Shaping a minibinder against an acyl-CoA thioesterase

The target is an acyl-CoA thioesterase from Flavobacteriaceae, a type of enzyme that cleaves acyl groups from coenzyme A.

Target sequence: MSNAKYAYYMDFIRFEKMFRSKLFANTVKKGIYPILGSQKIIYKRPIKMWSTFQITLVLEGWDNKWVYHSQVFEQQNQVCAIGYTKVAFWKNKKAQDLKTILKNCGVNKKEMKVRQEIHELFNGDYQLLKGRRVQ

Starting binder, 70 residues: QPTFLDLMKQFLKKHGALDEFIKAARNGSAMDIFFLGLKVVKEKGLDLDDFLDMFVDDDDDEDKVTYTFN

The two are predicted to dock like this:
Amino acid sequence: MSNAKYAYYMDFIRFEKMFRSKLFANTVKKGIYPILGSQKIIYKRPIKMWSTFQITLVLEGWDNKWVYHSQVFEQQNQVCAIGYTKVAFWKNKKAQDLKTILKNCGVNKKEMKVRQEIHELFNGDYQLLKGRRVQ
Amino acid sequence: QPTFLDLMKQFLKKHGALDEFIKAARNGSAMDIFFLGLKVVKEKGLDLDDFLDMFVDDDDDEDKVTYTFN
């Protein structure tokens, strides 16, 4: 399976789950939309398209800005790849506070702290982008 | 259960936008397809809540879901 197809399947399953949620319906009504901030993909084994494979989507938690998911690719009971994603919710080009969104959209989901190892995958993103500015 | 893409395709076909769906599905993201749906809702004067509720699943709060592909 090509590298582009991993990103395609990760996008598909996240949106399939998200579009089915009342959180998404309620945020769209307020002009609030999810935007993928970053993804990380770790490849271990090739996936053979001649047989079935599975992707398990897990909500890993959130902080004040980002919702984090993992996407584990498996074939024949073996892990083939692991994807991690962070998503923010935006209104009028401004990232929204997730605690406020969850409250205002009637979500009674218990707070989920993100595992430190997942935060560490993404905590350098801003500094890397800042270092590549052109002026 | 039909997927988001299945439901959106049926909706867009019903409202004369199947060609736009096919083009967006080839070249766009899932959000591009969703925005196409919103555009049709606005242009046809349809109820936004009815459109959004078409996708909502009563079991949507699970933290872990597995998808199988052939």

The site includes a helical face with oily F12, F15, F19 and V28, bordered by basic K17, R20 and K29, and a nearby strand running through F53, I55 and L57. The starting binder sets helices and a loop against the face and pairs its tail with the strand. Every structure and outcome here comes from a prediction model, and no binding was measured.

Problem: What do Q1→N and F35→Y do? Binder Q1 grazes target R20, and F35, in the third helix, rests on target Y33.

Solution: Computed binding holds about level, so the starting design stays. N1 has no steady contact and Y35 only brushes Y33, suggesting that neither original contact carries much weight.

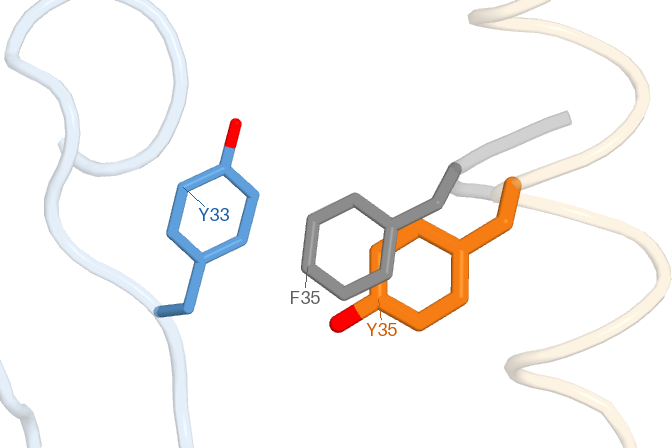
F35→Y beside target Y33, with the old side chain gray, the new one orange and target residues blue. Dashes in these pictures mark polar contacts in a single prediction; the discussion ignores those that don't recur across predictions.

Problem: How about M31→D with D61→V? Third-helix M31 lies against target F15, F19 and F24, while loop residue D61 hydrogen-bonds through its backbone to target K109.

Solution: Computed binding goes down. Of those rings D31 keeps only F15, and it sits near the target's negative D11. V61 leans on target K17, R20 and S21. A charge in an oily patch is the likelier culprit, though neither swap is tested alone.

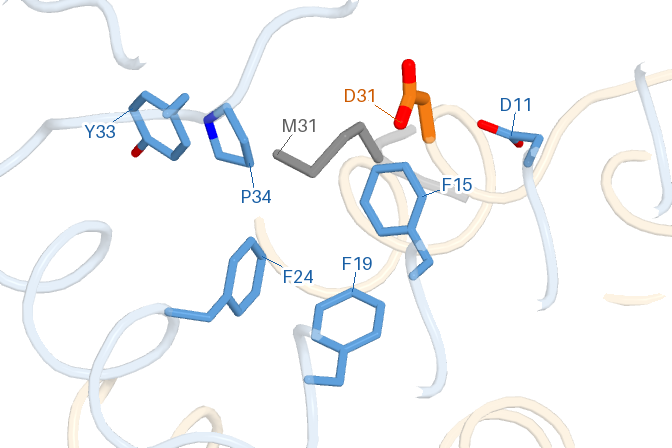
M31→D among target D11, F15, F19 and F24.

Problem: What follows from L52→G and Y67→R? Loop residue L52 touches target A25, V28 and K29. Strand residue Y67 covers target I13, E16 and L57 and pairs its backbone with I55.

Solution: The variant is a poorer predicted binder. Glycine has no side chain to replace leucine's packing. R67 keeps the pairing and forms a salt bridge with E16, but leaves L57 and approaches the target's positive R20. Either swap could be responsible.

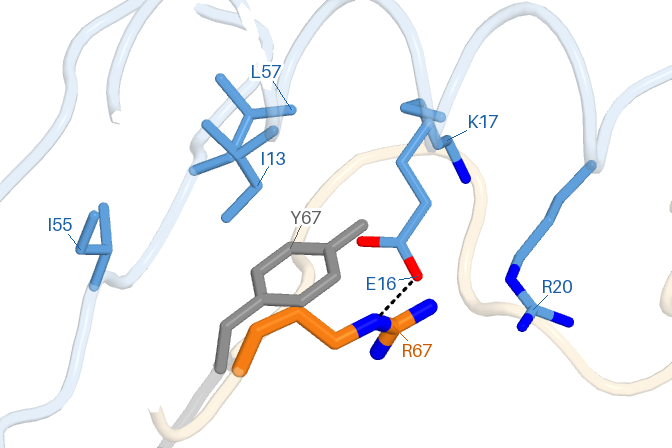
Y67→R with target I13, E16, R20 and L57.

Problem: What if Y67→R comes with A30→G? Binder A30, in the third helix, nestles against target F15 and F19.

Solution: The pair is predicted to weaken binding. G30 only skims those rings, and glycine tends to loosen helices. R67 retains I13 and the backbone pairing, without a salt bridge. Arginine is common to both setbacks, but so is a new glycine.

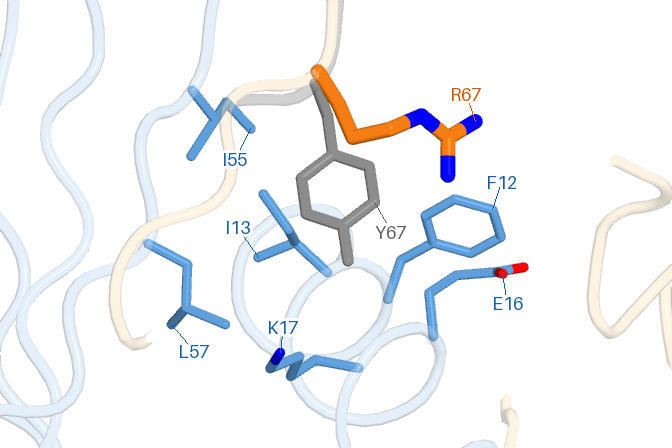
Y67→R near target I13, E16, I55 and L57.

Problem: How do L52→H and D59→E fare? L52 sits on target A25, V28 and K29, while loop residue D59 has no steady partner.

Solution: Computed binding drops sharply. H52 leaves those neighbors, touching target F24 and hydrogen-bonding to the backbone of F19 and S21. Binder A30 and M31 both lose F19. E59 stays unengaged, so suspicion falls on the polar replacement for leucine.

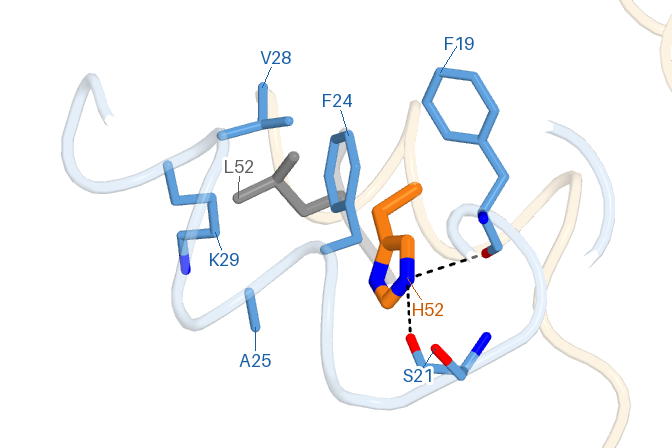
L52→H among target F19, S21, F24, V28 and K29.

Problem: What happens with F4→M and A30→V? First-helix F4 touches target F19 and makes a backbone hydrogen bond to E16, and A30 meets target F15 and F19.

Solution: Predicted binding is essentially unchanged, and the starting design stays. M4 preserves both contacts, while V30 settles on target F12 and F15. These positions seem to accept other hydrophobic side chains.

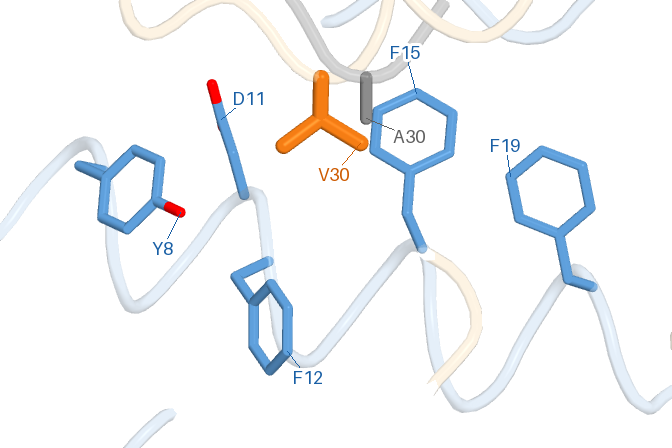
A30→V with target F12, F15 and F19.

Problem: What about D61→E and Y67→H? D61's backbone bonds to target K109, and Y67 lies across target I13, E16 and L57.

Solution: The variant is about equal by the score and is not kept. E61 grazes target K17 and K109. H67 holds I13 and the pairing with I55. Arginine kept those too, so contacts alone don't explain the difference, though a compact, mostly neutral ring may fit more easily.

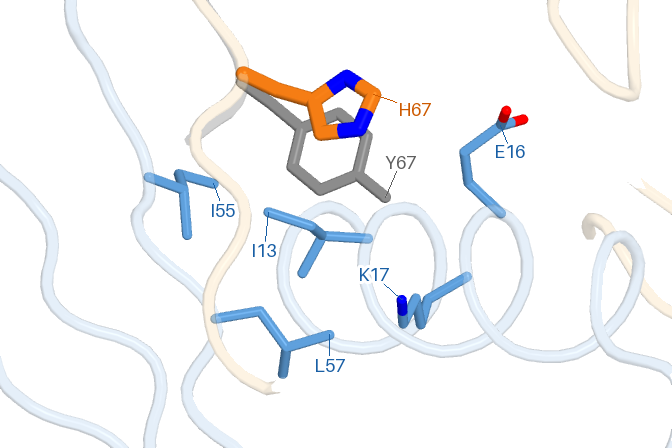
Y67→H beside target I13, E16, I55 and L57.

Problem: Where do L52→R and E62→D lead? L52 contacts target A25, V28 and K29, and strand residue E62 has a backbone hydrogen bond to target K17.

Solution: This is a much poorer predicted binder. D62 keeps its bond, but R52 turns to target F24 and the backbone of S21, and binder A30 and M31 again lose F19. All three replacements for L52 accompany declines, suggesting that its oily bulk helps seat the binder.

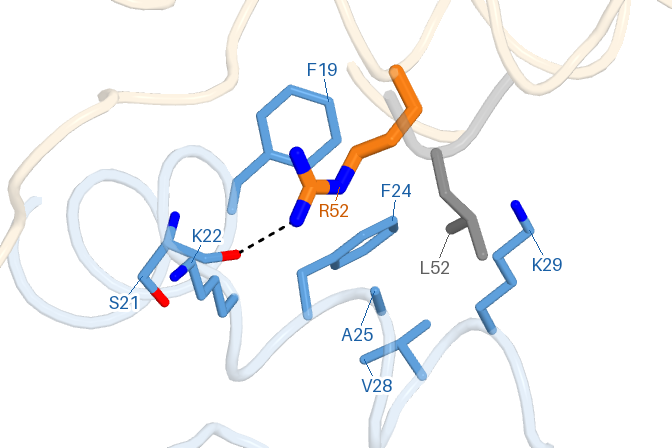
L52→R with target S21, F24, V28 and K29.

Problem: What do F4→N and D49→Y bring? F4 rests on target F19, and loop residue D49 forms a salt bridge with target K29.

Solution: They are predicted to impair binding severely. N4 still touches F19 and bonds to its backbone, but the bond to target E16 goes, and Y49 finds no steady partner. Since methionine was tolerated at position 4, lost hydrophobicity may matter, as may the lost charge at 49.

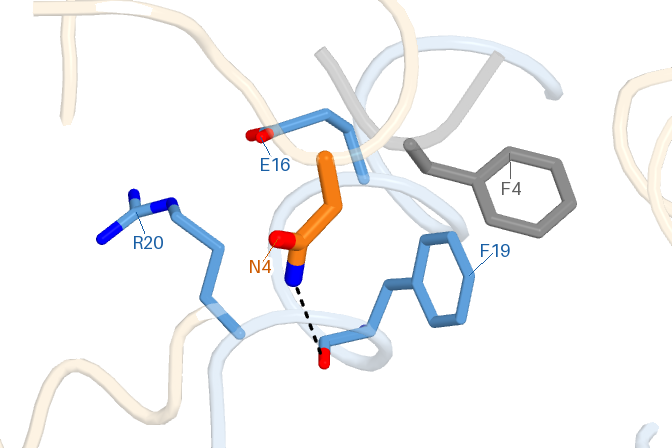
F4→N near target E16, F19 and R20.

Problem: How does D59→E do alongside D60→G? D59 has no lasting contact, while its loop neighbor D60 leans on target R20 and bonds through its backbone to target K17.

Solution: Computed binding goes up, making this the best design so far. G60 keeps the K17 bond, and both E59 and binder D57 now form salt bridges with R20. E59 made no such bridge when paired with H52, so glycine's flexibility may help the acids reach it.

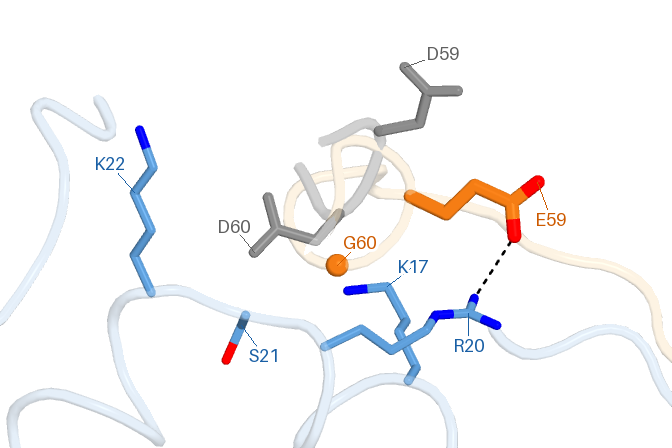
D60→G and D59→E with target K17, R20, S21 and K22.

Problem: On that design, what do D61→E and F69→I do? D61's backbone bonds to target K109. Strand residue F69 touches target Y9, I13, F53 and I55 and pairs with F53.

Solution: The pair is predicted to strengthen binding, and both swaps carry forward. E61 keeps K109 and adds a hydrogen bond to the backbone of target K22. I69 loses I13 but keeps the rest. Isoleucine's liking for strands could help, as could glutamate's reach, although the earlier E61 variant brought no gain.

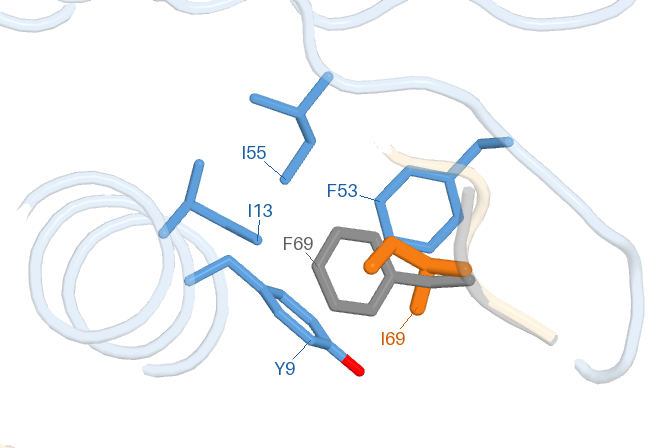
F69→I among target Y9, I13, F53 and I55.

Problem: What comes of adding F55→E and D63→S? Loop residue F55 brushes target F19 and R20. Strand residue D63 pairs with and rests on target L59, and forms a salt bridge with K109.

Solution: The variant is superior by the score and becomes the best design so far. E55 still makes only glancing contact, but the pose shifts. S63 now pairs with target L57, sliding the strand by two residues, and binder F4 gains target F12 and F15. Giving up the K109 bridge may free the strand to move, though the swaps' effects cannot be separated.

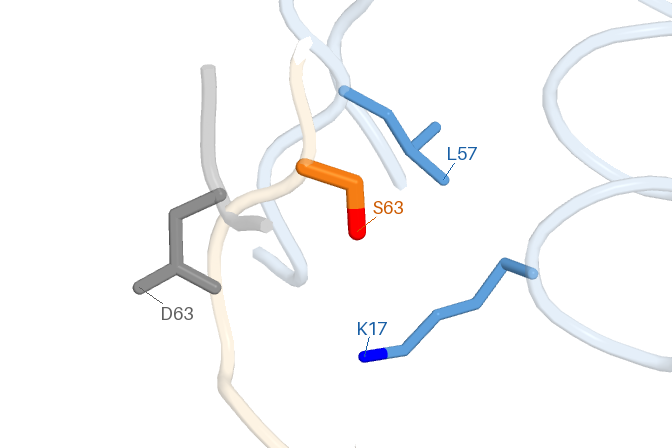
D63→S with target K17 and L57, the old binder overlaid on the new pose.

Problem: What about A30→P and V56→I? A30 now meets target D11 and F12, and loop residue V56 touches target R20 and S21.

Solution: Computed binding falls steeply. Both new residues keep those neighbors, with P30 adding target F15, but binder A25 loses its bond to target K5 and binder I33 leaves target Y8. Proline lacks a backbone NH and may distort the helix, though I56 could contribute.

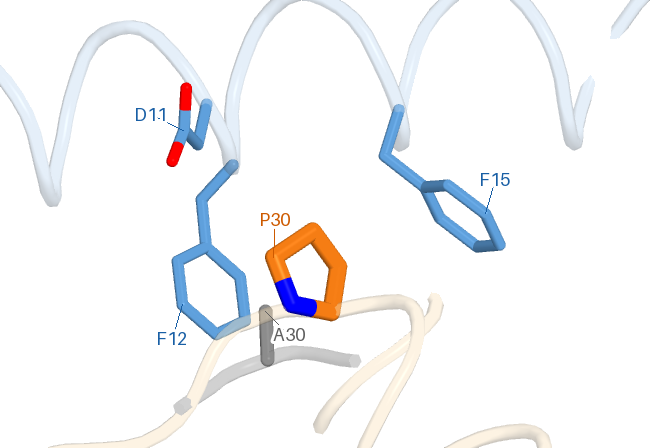
A30→P with target D11, F12 and F15, the old binder overlaid on the new pose.

Problem: What if V56→I comes with D57→T? V56 lies on target R20 and S21, and D57 holds R20 by both a backbone hydrogen bond and a salt bridge.

Solution: The result is far inferior by the score. The pose shifts, I56 moves to target K22, and T57 keeps only the backbone bond. Neutral threonine cannot form the salt bridge, a plausible cost, but I56 also appeared in the previous decline.

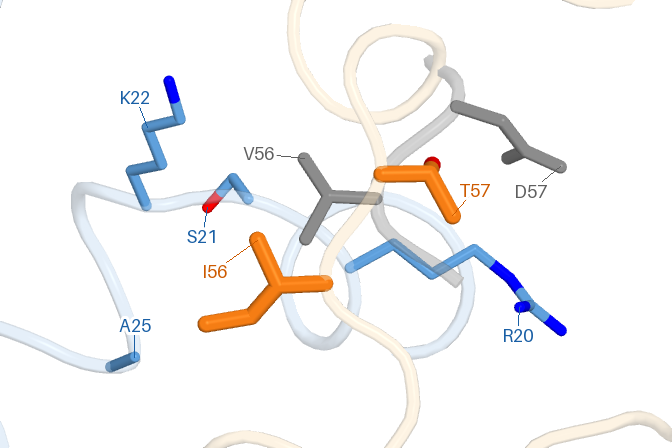
V56→I and D57→T beside target R20, S21 and K22.

Problem: How do L7→D and K64→E fare? First-helix L7 has no steady target contact, and strand residue K64 rests on target Q54.

Solution: They are predicted to weaken binding greatly. D7 remains out of contact, while the pose changes and E64 lands on target T56 and V58, where position 64 began. Another acid in this acidic stretch may disfavor the newer pairing, and D7 might unsettle the binder's own fold.

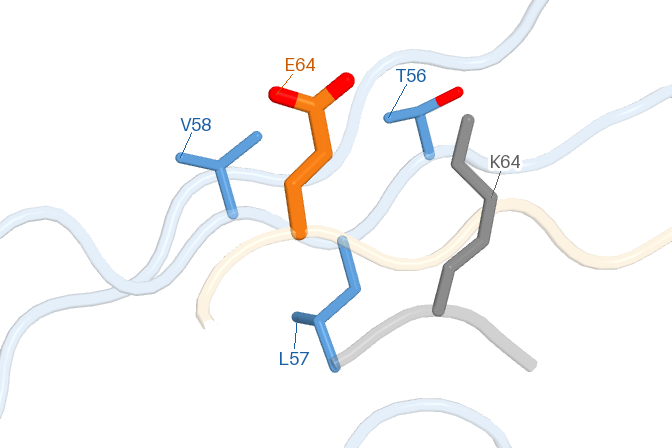
K64→E with target T56, L57 and V58, the old binder overlaid on the new pose.

Problem: What happens when D57→T joins K64→E? D57 grips target R20, and K64 touches target Q54.

Solution: Again the variant is a far poorer predicted binder. T57 retains the backbone bond without the salt bridge, and E64 moves to target T56 and V58 in a shifted pose. The repeat casts doubt on both swaps without isolating either.

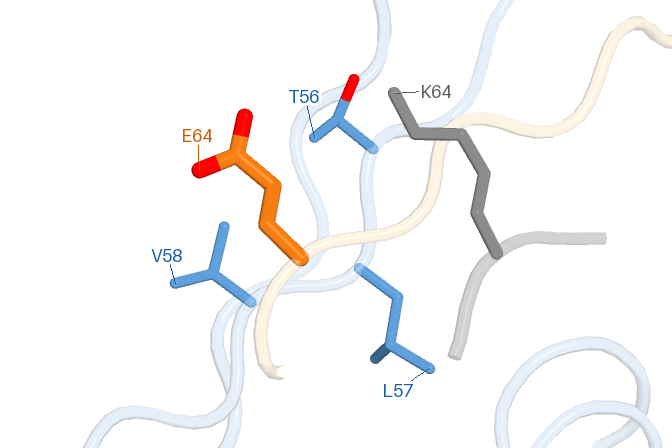
K64→E near target T56, L57 and V58, the old binder overlaid on the new pose.

Problem: And D57→T with E62→A? D57 binds target R20 in the model, and strand residue E62 lies across target T56 and V58.

Solution: Computed binding goes down a long way. Neither new residue has a steady contact, and binder S63 pairs with target L59, the original alignment. Every T57 variant loses the salt bridge and shifts, suggesting that aspartate helps hold the pose.

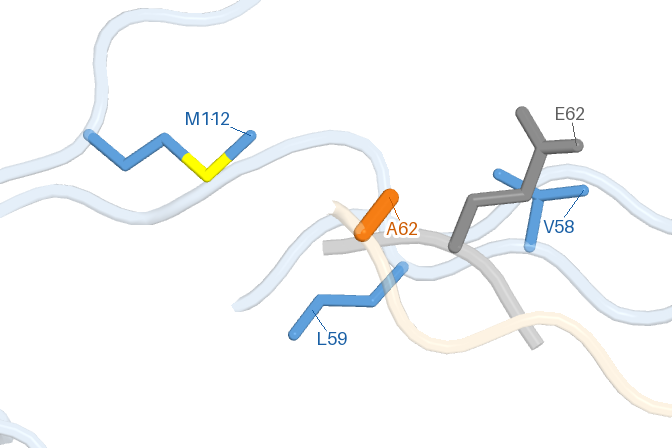
E62→A with target V58, L59 and M112, the old binder overlaid on the new pose.

The best design overall carries F55→E, D59→E, D60→G, D61→E, D63→S and F69→I. It is a far better predicted binder than the start, with a confidently modelled interface.

Final sequence: QPTFLDLMKQFLKKHGALDEFIKAARNGSAMDIFFLGLKVVKEKGLDLDDFLDMEVDDEGEESKVTYTIN

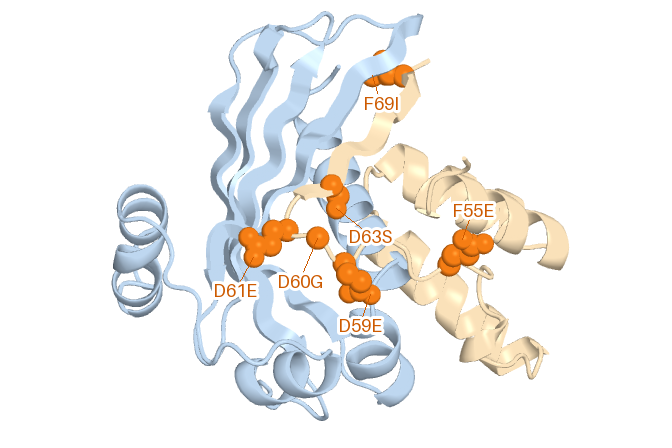
The final complex, target pale blue and binder pale orange, with changed side chains as orange spheres.

The predictions favor hydrophobic side chains over the target's F12, F15, F19, V28 and Y33, supplied by binder F4, M31, I33, F34, L38 and L52. Beside them, they favor acids facing the basic rim: binder D57 at target R20, D58 at K17 and D49 at K29, with a flexible G60 in the loop.

Along the target's strand, the favored binder pairs E61, S63, V65 and Y67 with target L59, L57, I55 and F53, and sets I69 against M49 and F53. Because the swaps came in pairs, individual roles remain inferences. Still, the predictions argue against polar residues at binder positions 4, 31 and 52, glycine or proline at 30, removing the acid at 57, and reversing the charge at 64.